# Nanobody substitutions against a bacterial eL8/eL30/eS12/Gadd45 domain protein

The target is a bacterial protein containing a ribosomal protein eL8/eL30/eS12/Gadd45 domain. Its binding site combines helical surface, a short strand and neighbouring loops.

Target sequence: MNEAKIRTLLGLARRARKLAVGASAVEAHLRKQAIYLILLAEDAGANKERKLQNQLTSLQLKCPVIRYANKHDLGEILNHPDVAIIGVLDRHFADGIIMHAHFDGK

Starting nanobody (VHH): QVQLQESGGGLVQPGGSLRLSCAASGSISDFLYVGWYRQAPGKQREPVAISSSGGSTFYAEPVKGRFTISRDNAQNKVYLQMNSLKPEDTAVYYCWLFGGGFYNDSWGQGTQVTVSS

The predicted pose of the binder on its target:
């Protein structure tokens, strides 16, 4: 996982207004089929994870979900209080984040 | 439950080429990502090349310029062209599909590639 590249892409996506931040915004954009990737904080909790899986199943969506960082770290990146869940609203940002989650930055 | 079968591995001299093939039992166009991983003896499985459904391709640094991933959605096949092979490329190569949701992978059984010095 290339943490530096992922943080950079998240910062760029935030400035481009291509992020849904928090459960309400993510749910609204899921209903519009506008999310290409979901980032879930590793400390978000089993209840939030189960709710998200139920939402994806109910809406018949196969949006990828990646566990990344913790609520504090996501909050720091996004200049928000603790953030448990983020939706990425742009395919190019989503692909970039997913690839840097698979490849190391060495 | 897509099943994956790799072929095309073998023994090759340094500087040689191989083409790996992965046959899928179902439609690969339904998957967000397809790709190749490898595992050398005593090492963890690592990504080699990944192709997104949108057409983007990604390569591990040691293989950039030497390896090319491609796919044939009509025949449900994924390919890895490996040129300028080095002993360091010796590994078991695995085909990989990713369908989305909570990290849902499908893996092949692997094919051995041996580059003998």
């Amino acid at each position: 996982m290339n943490e530096a590249k992922i943080r950079t892409l998240l910062g760029l996506a935030r400035r481009a207004r291509k992020l849904a931040v928090g459960a309400s915004a993510v749910e609204a954009h899921l209903r519009k089929q506008a999310i290409y990737l979901i980032l879930l904080a590793e400390d978000a909790g089993a209840n939030k994870e189960r709710k998200l899986q139920n939402q994806l199943t109910s809406l018949q969506l196969k949006c990828p979900v990646i566990r990344y960082a913790n609520k504090h770290d996501l909050g720091e990146i996004l200049n928000h209080p603790d953030v448990a869940i983020i939706g990425v609203l742009d395919r190019h940002f989503a692909d970039g984040i997913i690839m840097h989650a698979h490849f190391d930055g060495k | 439950q897509v099943q994956l079968q790799e072929s095309g591995g073998g023994l090759v001299q340094p500087g040689g080429s191989l083409r790996l093939s992965c046959a899928a039992s179902g439609s690969i166009s339904d998957f967000l990502y397809v790709g190749w991983y490898r595992q050398a003896p005593g090492k963890q499985r690592e990504p080699v090349a990944i192709s997104s459904s949108g057409g983007s391709t990604f390569y591990a640094e040691p293989v950039k310029g030497r390896f090319t991933i491609s796919r044939d959605n009509a025949q449900n096949k994924v390919y890895l062209q490996m040129n300028s092979l080095k002993p360091e490329d010796t590994a078991v190569y695995y085909c990989w599909l990713f369908g989305g949701g909570f990290y849902n992978d499908s893996w092949g059984q692997g094919t051995q590639v041996t580059v003998s010095s």

Numbering runs sequentially along each chain, without an antibody scheme. All structures and binding effects described here come from computation, not experiment. Each design was made from, and compared with, the best nanobody so far, called the parent.

## 1. Y33I + I50D

Tyr33 (CDR1) hydrogen-bonded to target Asp95 and touched Ile98; Ile50 (CDR2) lay against target His102 and Phe103. The design came out far behind in the prediction, with no reliable pose. Losing a hydrogen bond and placing charge against aromatic rings could both have contributed.

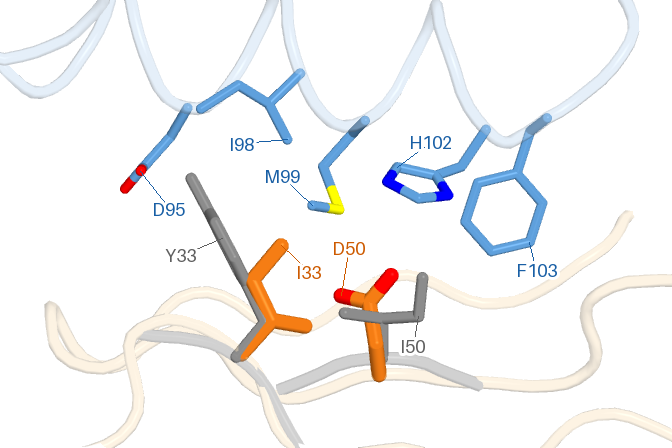
Y33I + I50D laid onto the parent's pose near target Asp95, Ile98, His102 and Phe103, with old side chains gray, new ones orange and target residues blue. Throughout, dashed lines are the polar contacts of just the one model drawn; the description keeps to bonds found in a majority of the models.

## 2. G100A

Gly100 (CDR3) grazed target Lys62, Cys63 and Pro64. Predicted binding was essentially unchanged, so the parent stayed. Alanine rested against target Lys62, apparently adding little.

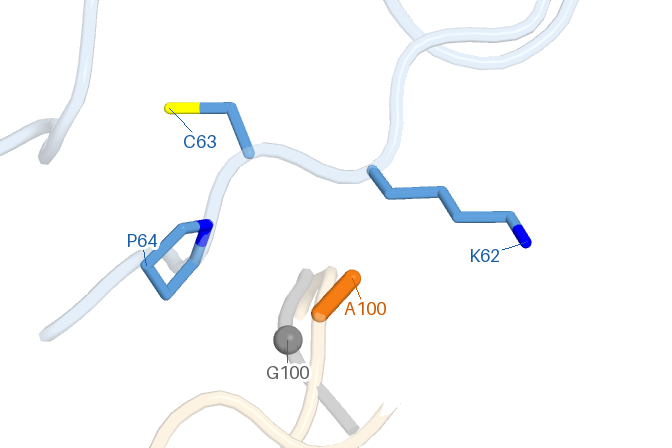
G100A beside target Lys62, Cys63 and Pro64.

## 3. Y103T

Tyr103 (CDR3) only brushed target Val65. The design came out level in the prediction and was not adopted. Threonine made no lasting contact and some CDR2 packing disappeared, suggesting that the tyrosine was dispensable in this parent.

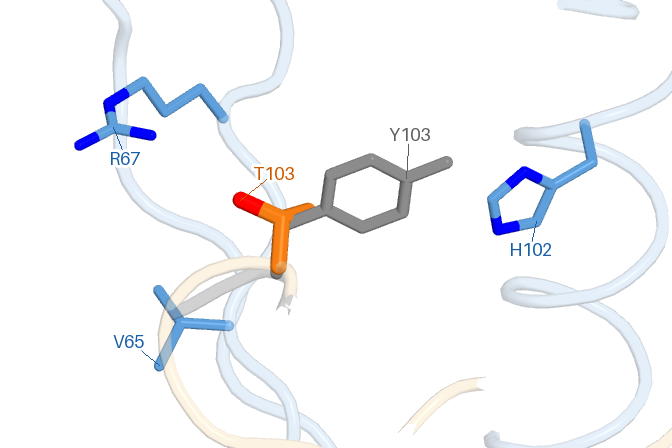
Y103T with target Val65, Arg67 and His102.

## 4. F58M

Phe58 (CDR2) packed against target Met99 and Phe103. The substitution was predicted to boost binding and was carried forward. Methionine kept both contacts and reached target His100, while binder Ser56 gained target Met99. A flexible hydrophobic chain probably followed this helical surface better than a rigid ring.

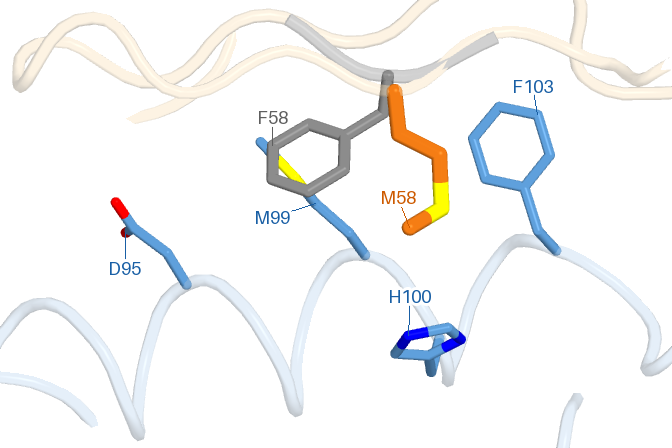
F58M with target Met99, His100 and Phe103.

## 5. Y33F

Tyr33 touched target Asp95 and Ile98, hydrogen-bonding to the former. This design fell behind the parent in the prediction. Phenylalanine retained the packing and added target Met99 but lost the hydrogen bond, implying that the hydroxyl mattered.

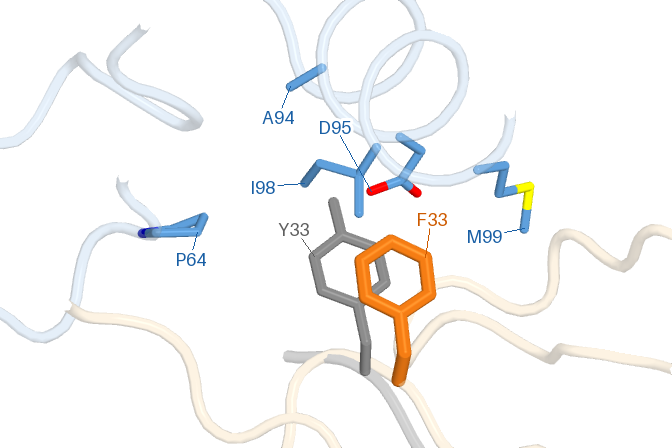
Y33F near target Asp95, Ile98 and Met99.

## 6. Y33I

The same tyrosine, bonded to target Asp95 and resting on Ile98, was replaced by isoleucine alone. Diminished binding was predicted. Only the target Ile98 contact remained at this position, again suggesting that hydrophobic packing could not replace the hydrogen bond.

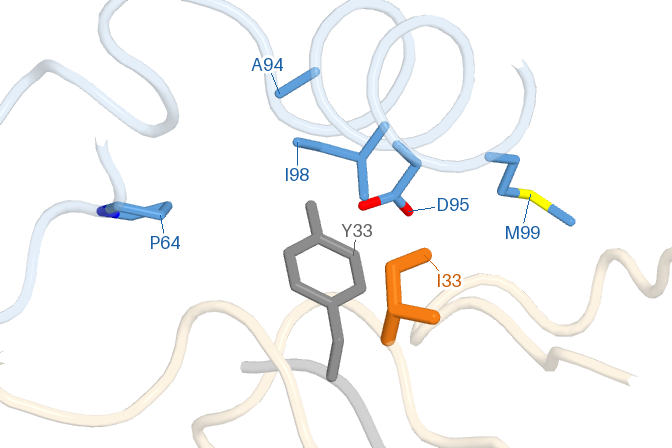
Y33I near target Asp95, Ile98 and Met99.

## 7. S52K

Ser52 (CDR2) hydrogen-bonded to target Asp95. The lysine design came out behind in the prediction. It formed a salt bridge with that aspartate, but the pose shifted and binder Ile50 lost target His102 and Phe103. The longer chain probably pushed the partners out of register.

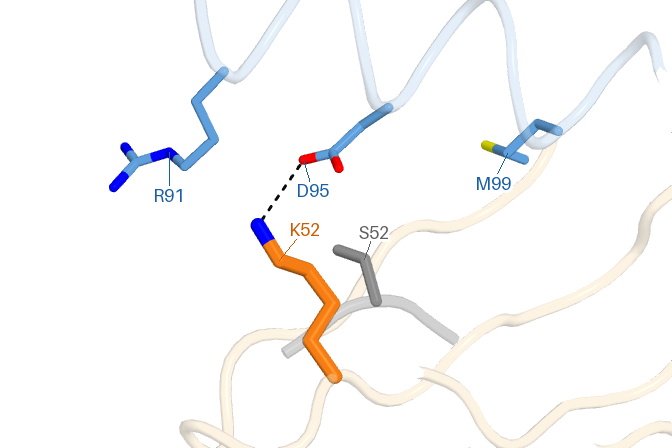
S52K with target Arg91, Asp95 and Met99.

## 8. I50S + G100N

Ile50 contacted target Met99, His102 and Phe103, whereas Gly100 skimmed target Lys62. The pair was predicted to diminish binding sharply. Asparagine leaned on target Lys62, serine made no stable contact, and the pose moved. Lost hydrophobic bulk at position 50 was a plausible cause, though it was not tested alone.

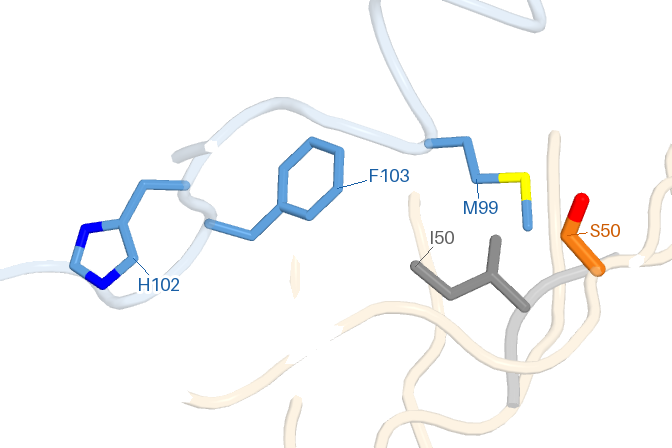
I50S with target Met99, His102 and Phe103.

## 9. F98W

Phe98 (CDR3) sat against target Pro64, Ile66 and Ile98. Tryptophan came out ahead in the prediction and entered the parent. It kept those contacts and added target Val65, while binder Tyr103 gained a hydrogen bond to target Arg67. The larger ring likely covered this hydrophobic patch more fully.

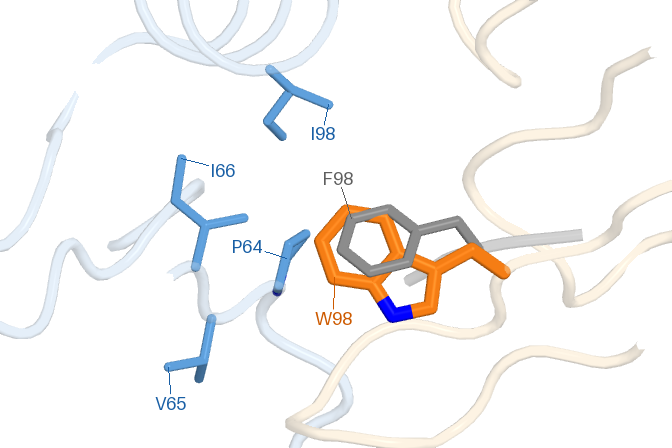
F98W with target Pro64, Val65, Ile66 and Ile98.

## 10. Y33R + Y103R

Tyr33 hydrogen-bonded to target Asp95, and Tyr103 now did so to target Glu49 and Arg67. The prediction put this design far behind, and no dependable pose emerged. Although arginine can pair with acidic residues, removing both tyrosines may have cost more than charge could supply.

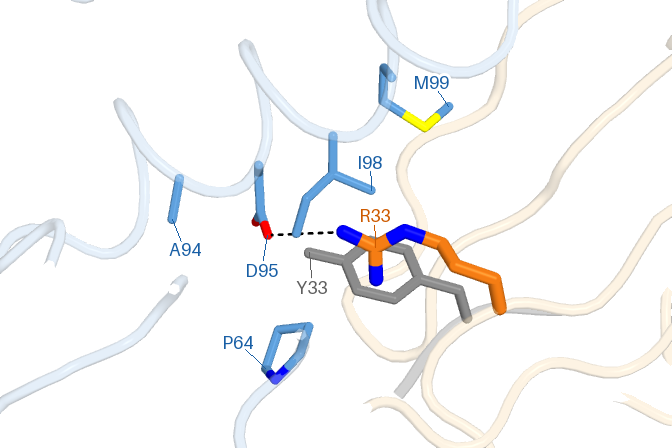
Y33R near target Asp95, Ile98 and Met99.

## 11. L32N + G101I

Leu32 (CDR1) touched target Pro64; Gly101 (CDR3) made backbone hydrogen bonds with target Cys63 and Val65. Together the substitutions were predicted to boost binding, and both were kept. Asparagine still touched target Pro64. Isoleucine preserved the backbone bond to target Val65 and packed against Glu49, Val65, Ile66 and Arg67. This added surface may explain the gain, but neither substitution was isolated.

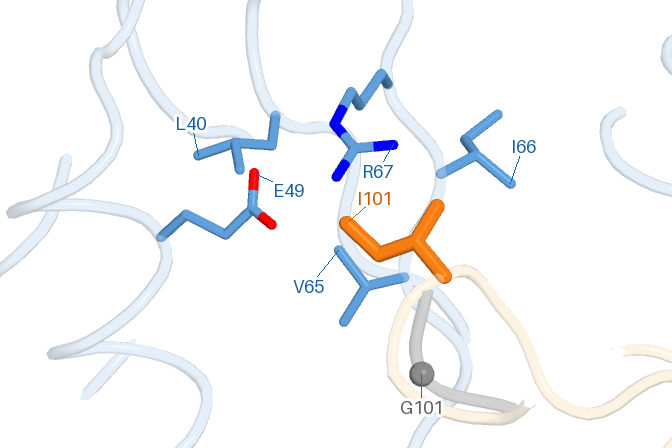
G101I with target Glu49, Val65, Ile66 and Arg67, the old binder laid onto the new pose.

## 12. N32L + W98L

Asn32 contacted target Pro64, and Trp98 spanned target Pro64, Ile66, Ile98 and His102. The design came out well behind in the prediction. The restored Leu32 still met target Pro64, but binder Leu98 scarcely reached target Ile98. Since earlier parents carried Leu32, the missing aromatic ring was the likelier cause.

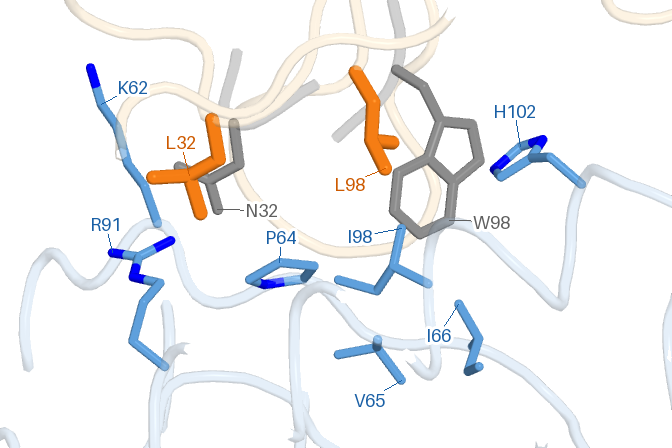
N32L + W98L with target Pro64, Ile66, Ile98 and His102.

## 13. F102T

Phe102 (CDR3) nestled among target Glu49, Leu52, Gln53, Leu56 and Val65. A large loss of binding was predicted. Threonine held none of these contacts, and binder Ile101 lost its backbone bond to target Val65. The ring apparently anchored CDR3 between helix and strand.

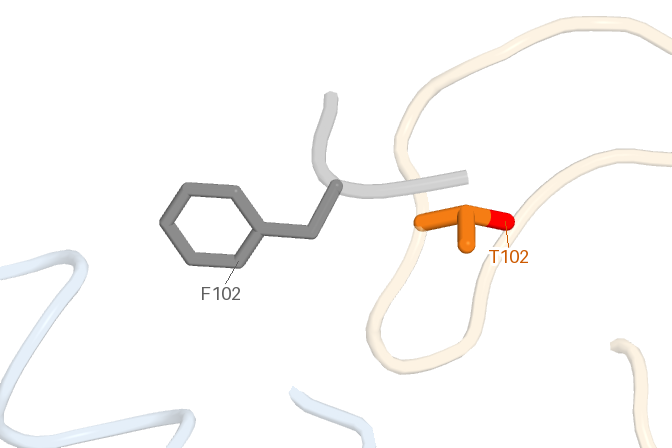
F102T, the old binder laid onto the new pose, with no target residue near enough to draw.

## 14. M58F + Y59R

Met58 lay along target Met99, His100 and Phe103, the last of which Tyr59 (CDR2) grazed. In the prediction, the pair fell far behind. Phenylalanine missed target His100, and arginine found no steady partner. Undoing design 4 probably contributed, although the arginine's share remained unresolved.

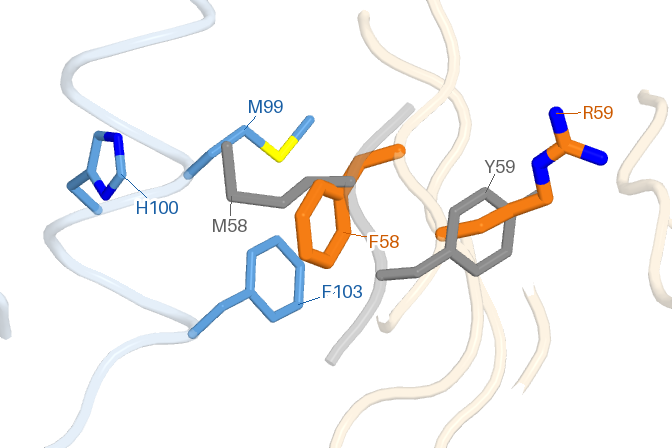
M58F + Y59R with target Met99, His100 and Phe103.

## 15. T57L + I101E

Thr57 (CDR2) brushed target Met99; Ile101 packed on target Glu49 and the Val65–Arg67 strand, with a backbone bond to Val65. These substitutions were predicted to diminish binding greatly. Leucine remained peripheral, while glutamate lost all stable contact. A carboxylate may have suited neither the hydrophobic strand residues nor target Glu49, though its effect was not isolated.

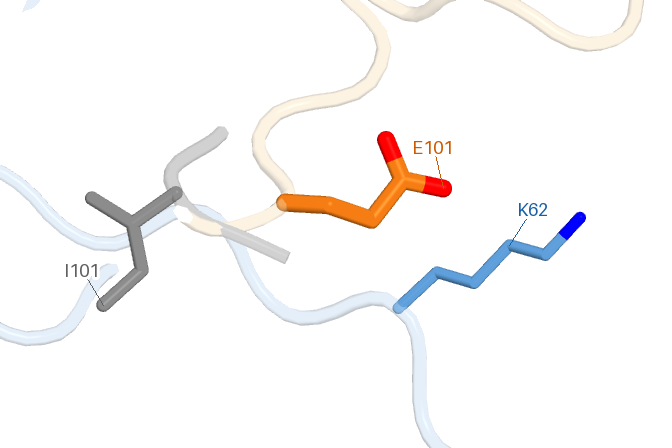
I101E with target Lys62, the old binder laid onto the new pose.

## 16. Y103W

Tyr103 now lightly touched target Leu61 and Lys62. Tryptophan came out far behind in the prediction. It packed against target Cys63 and Pro64, but binder Ser56 lost its hydrogen bond to target Asp95, and binder Trp98 lost target His102. The added bulk may have disturbed better contacts elsewhere.

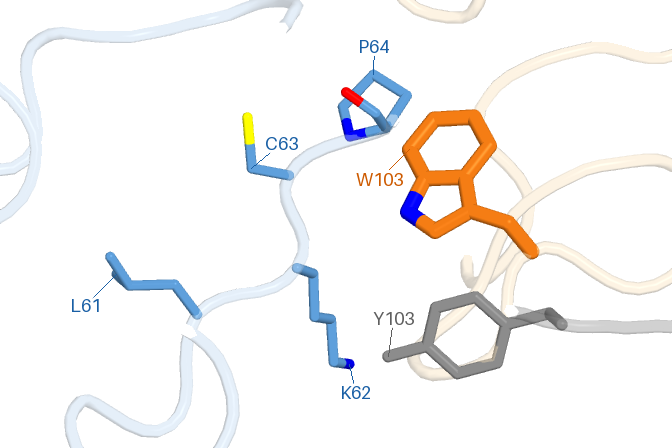
Y103W with target Leu61, Lys62, Cys63 and Pro64.

## 17. Y59V + N104D

Tyr59 grazed target Phe103, and Asn104 (CDR3) had no consistent contact. The pair came out ahead in the prediction and was carried forward. Both positions stayed peripheral. Elsewhere, binder Asp30 gained a backbone hydrogen bond to target Arg91, and binder Ala60 met target Phe103. Direct contacts at the substituted positions did not explain the gain.

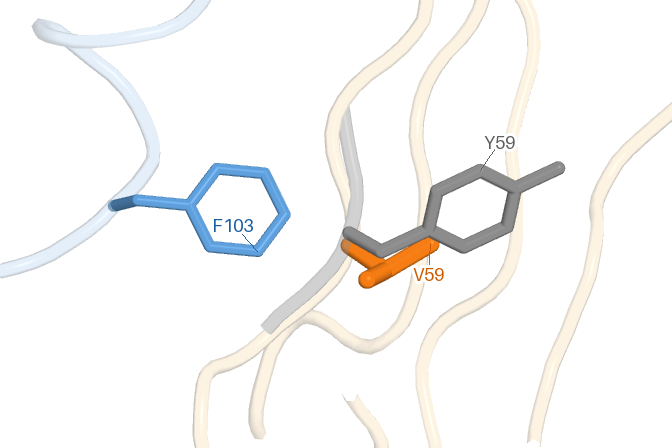
Y59V beside target Phe103.

## 18. W98S + G100W

Trp98 covered target Pro64, Ile66, Ile98 and His102, while Gly100 skimmed target Pro64 and Val65. The design was predicted to diminish binding. Serine lost steady contact, and the new tryptophan recovered only target Pro64 and Ile98, apparently an incomplete replacement.

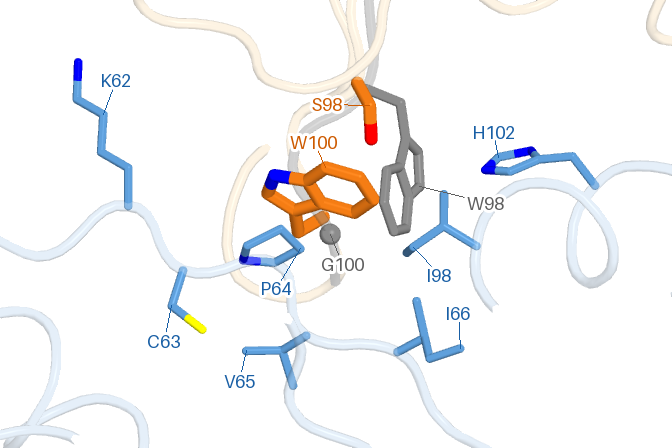
W98S + G100W with target Pro64, Ile66, Ile98 and His102.

## Final design and target preferences

Design 17 was the best overall, carrying L32N + F58M + Y59V + F98W + G101I + N104D. It came out far ahead of the starting nanobody in the prediction, with a confidently modelled interface.

Final sequence: QVQLQESGGGLVQPGGSLRLSCAASGSISDFNYVGWYRQAPGKQREPVAISSSGGSTMVAEPVKGRFTISRDNAQNKVYLQMNSLKPEDTAVYYCWLWGGIFYDDSWGQGTQVTVSS

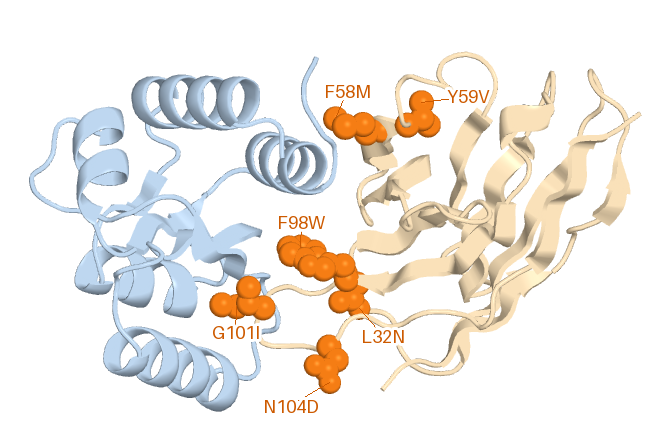
The final complex, with the target pale blue, the binder pale orange and side chains differing from the start as orange spheres.

The predictions favored a hydrophobic CDR3 along the target's strand: Trp98 over target Pro64, Ile66 and Ile98, and Phe102 against target Leu52, Leu56 and Val65. Between them, binder Ile101, introduced together with Asn32, combined packing with a backbone bond to target Val65.

Around target Met99 and Phe103, the predictions favored hydrophobic CDR2 side chains, with Ile50 retained and methionine preferred to phenylalanine at position 58. Target Asp95 was best served by hydroxyl groups, supplied by binder Tyr33, Ser52 and Ser56.

The predictions argued against removing the Tyr33 hydroxyl, shrinking Phe102, or introducing lysine at binder position 52 or tryptophan at 103. Less certainly, because the evidence came from paired substitutions, they also disfavored polar residues at binder position 50, small ones at 98 and glutamate at 101.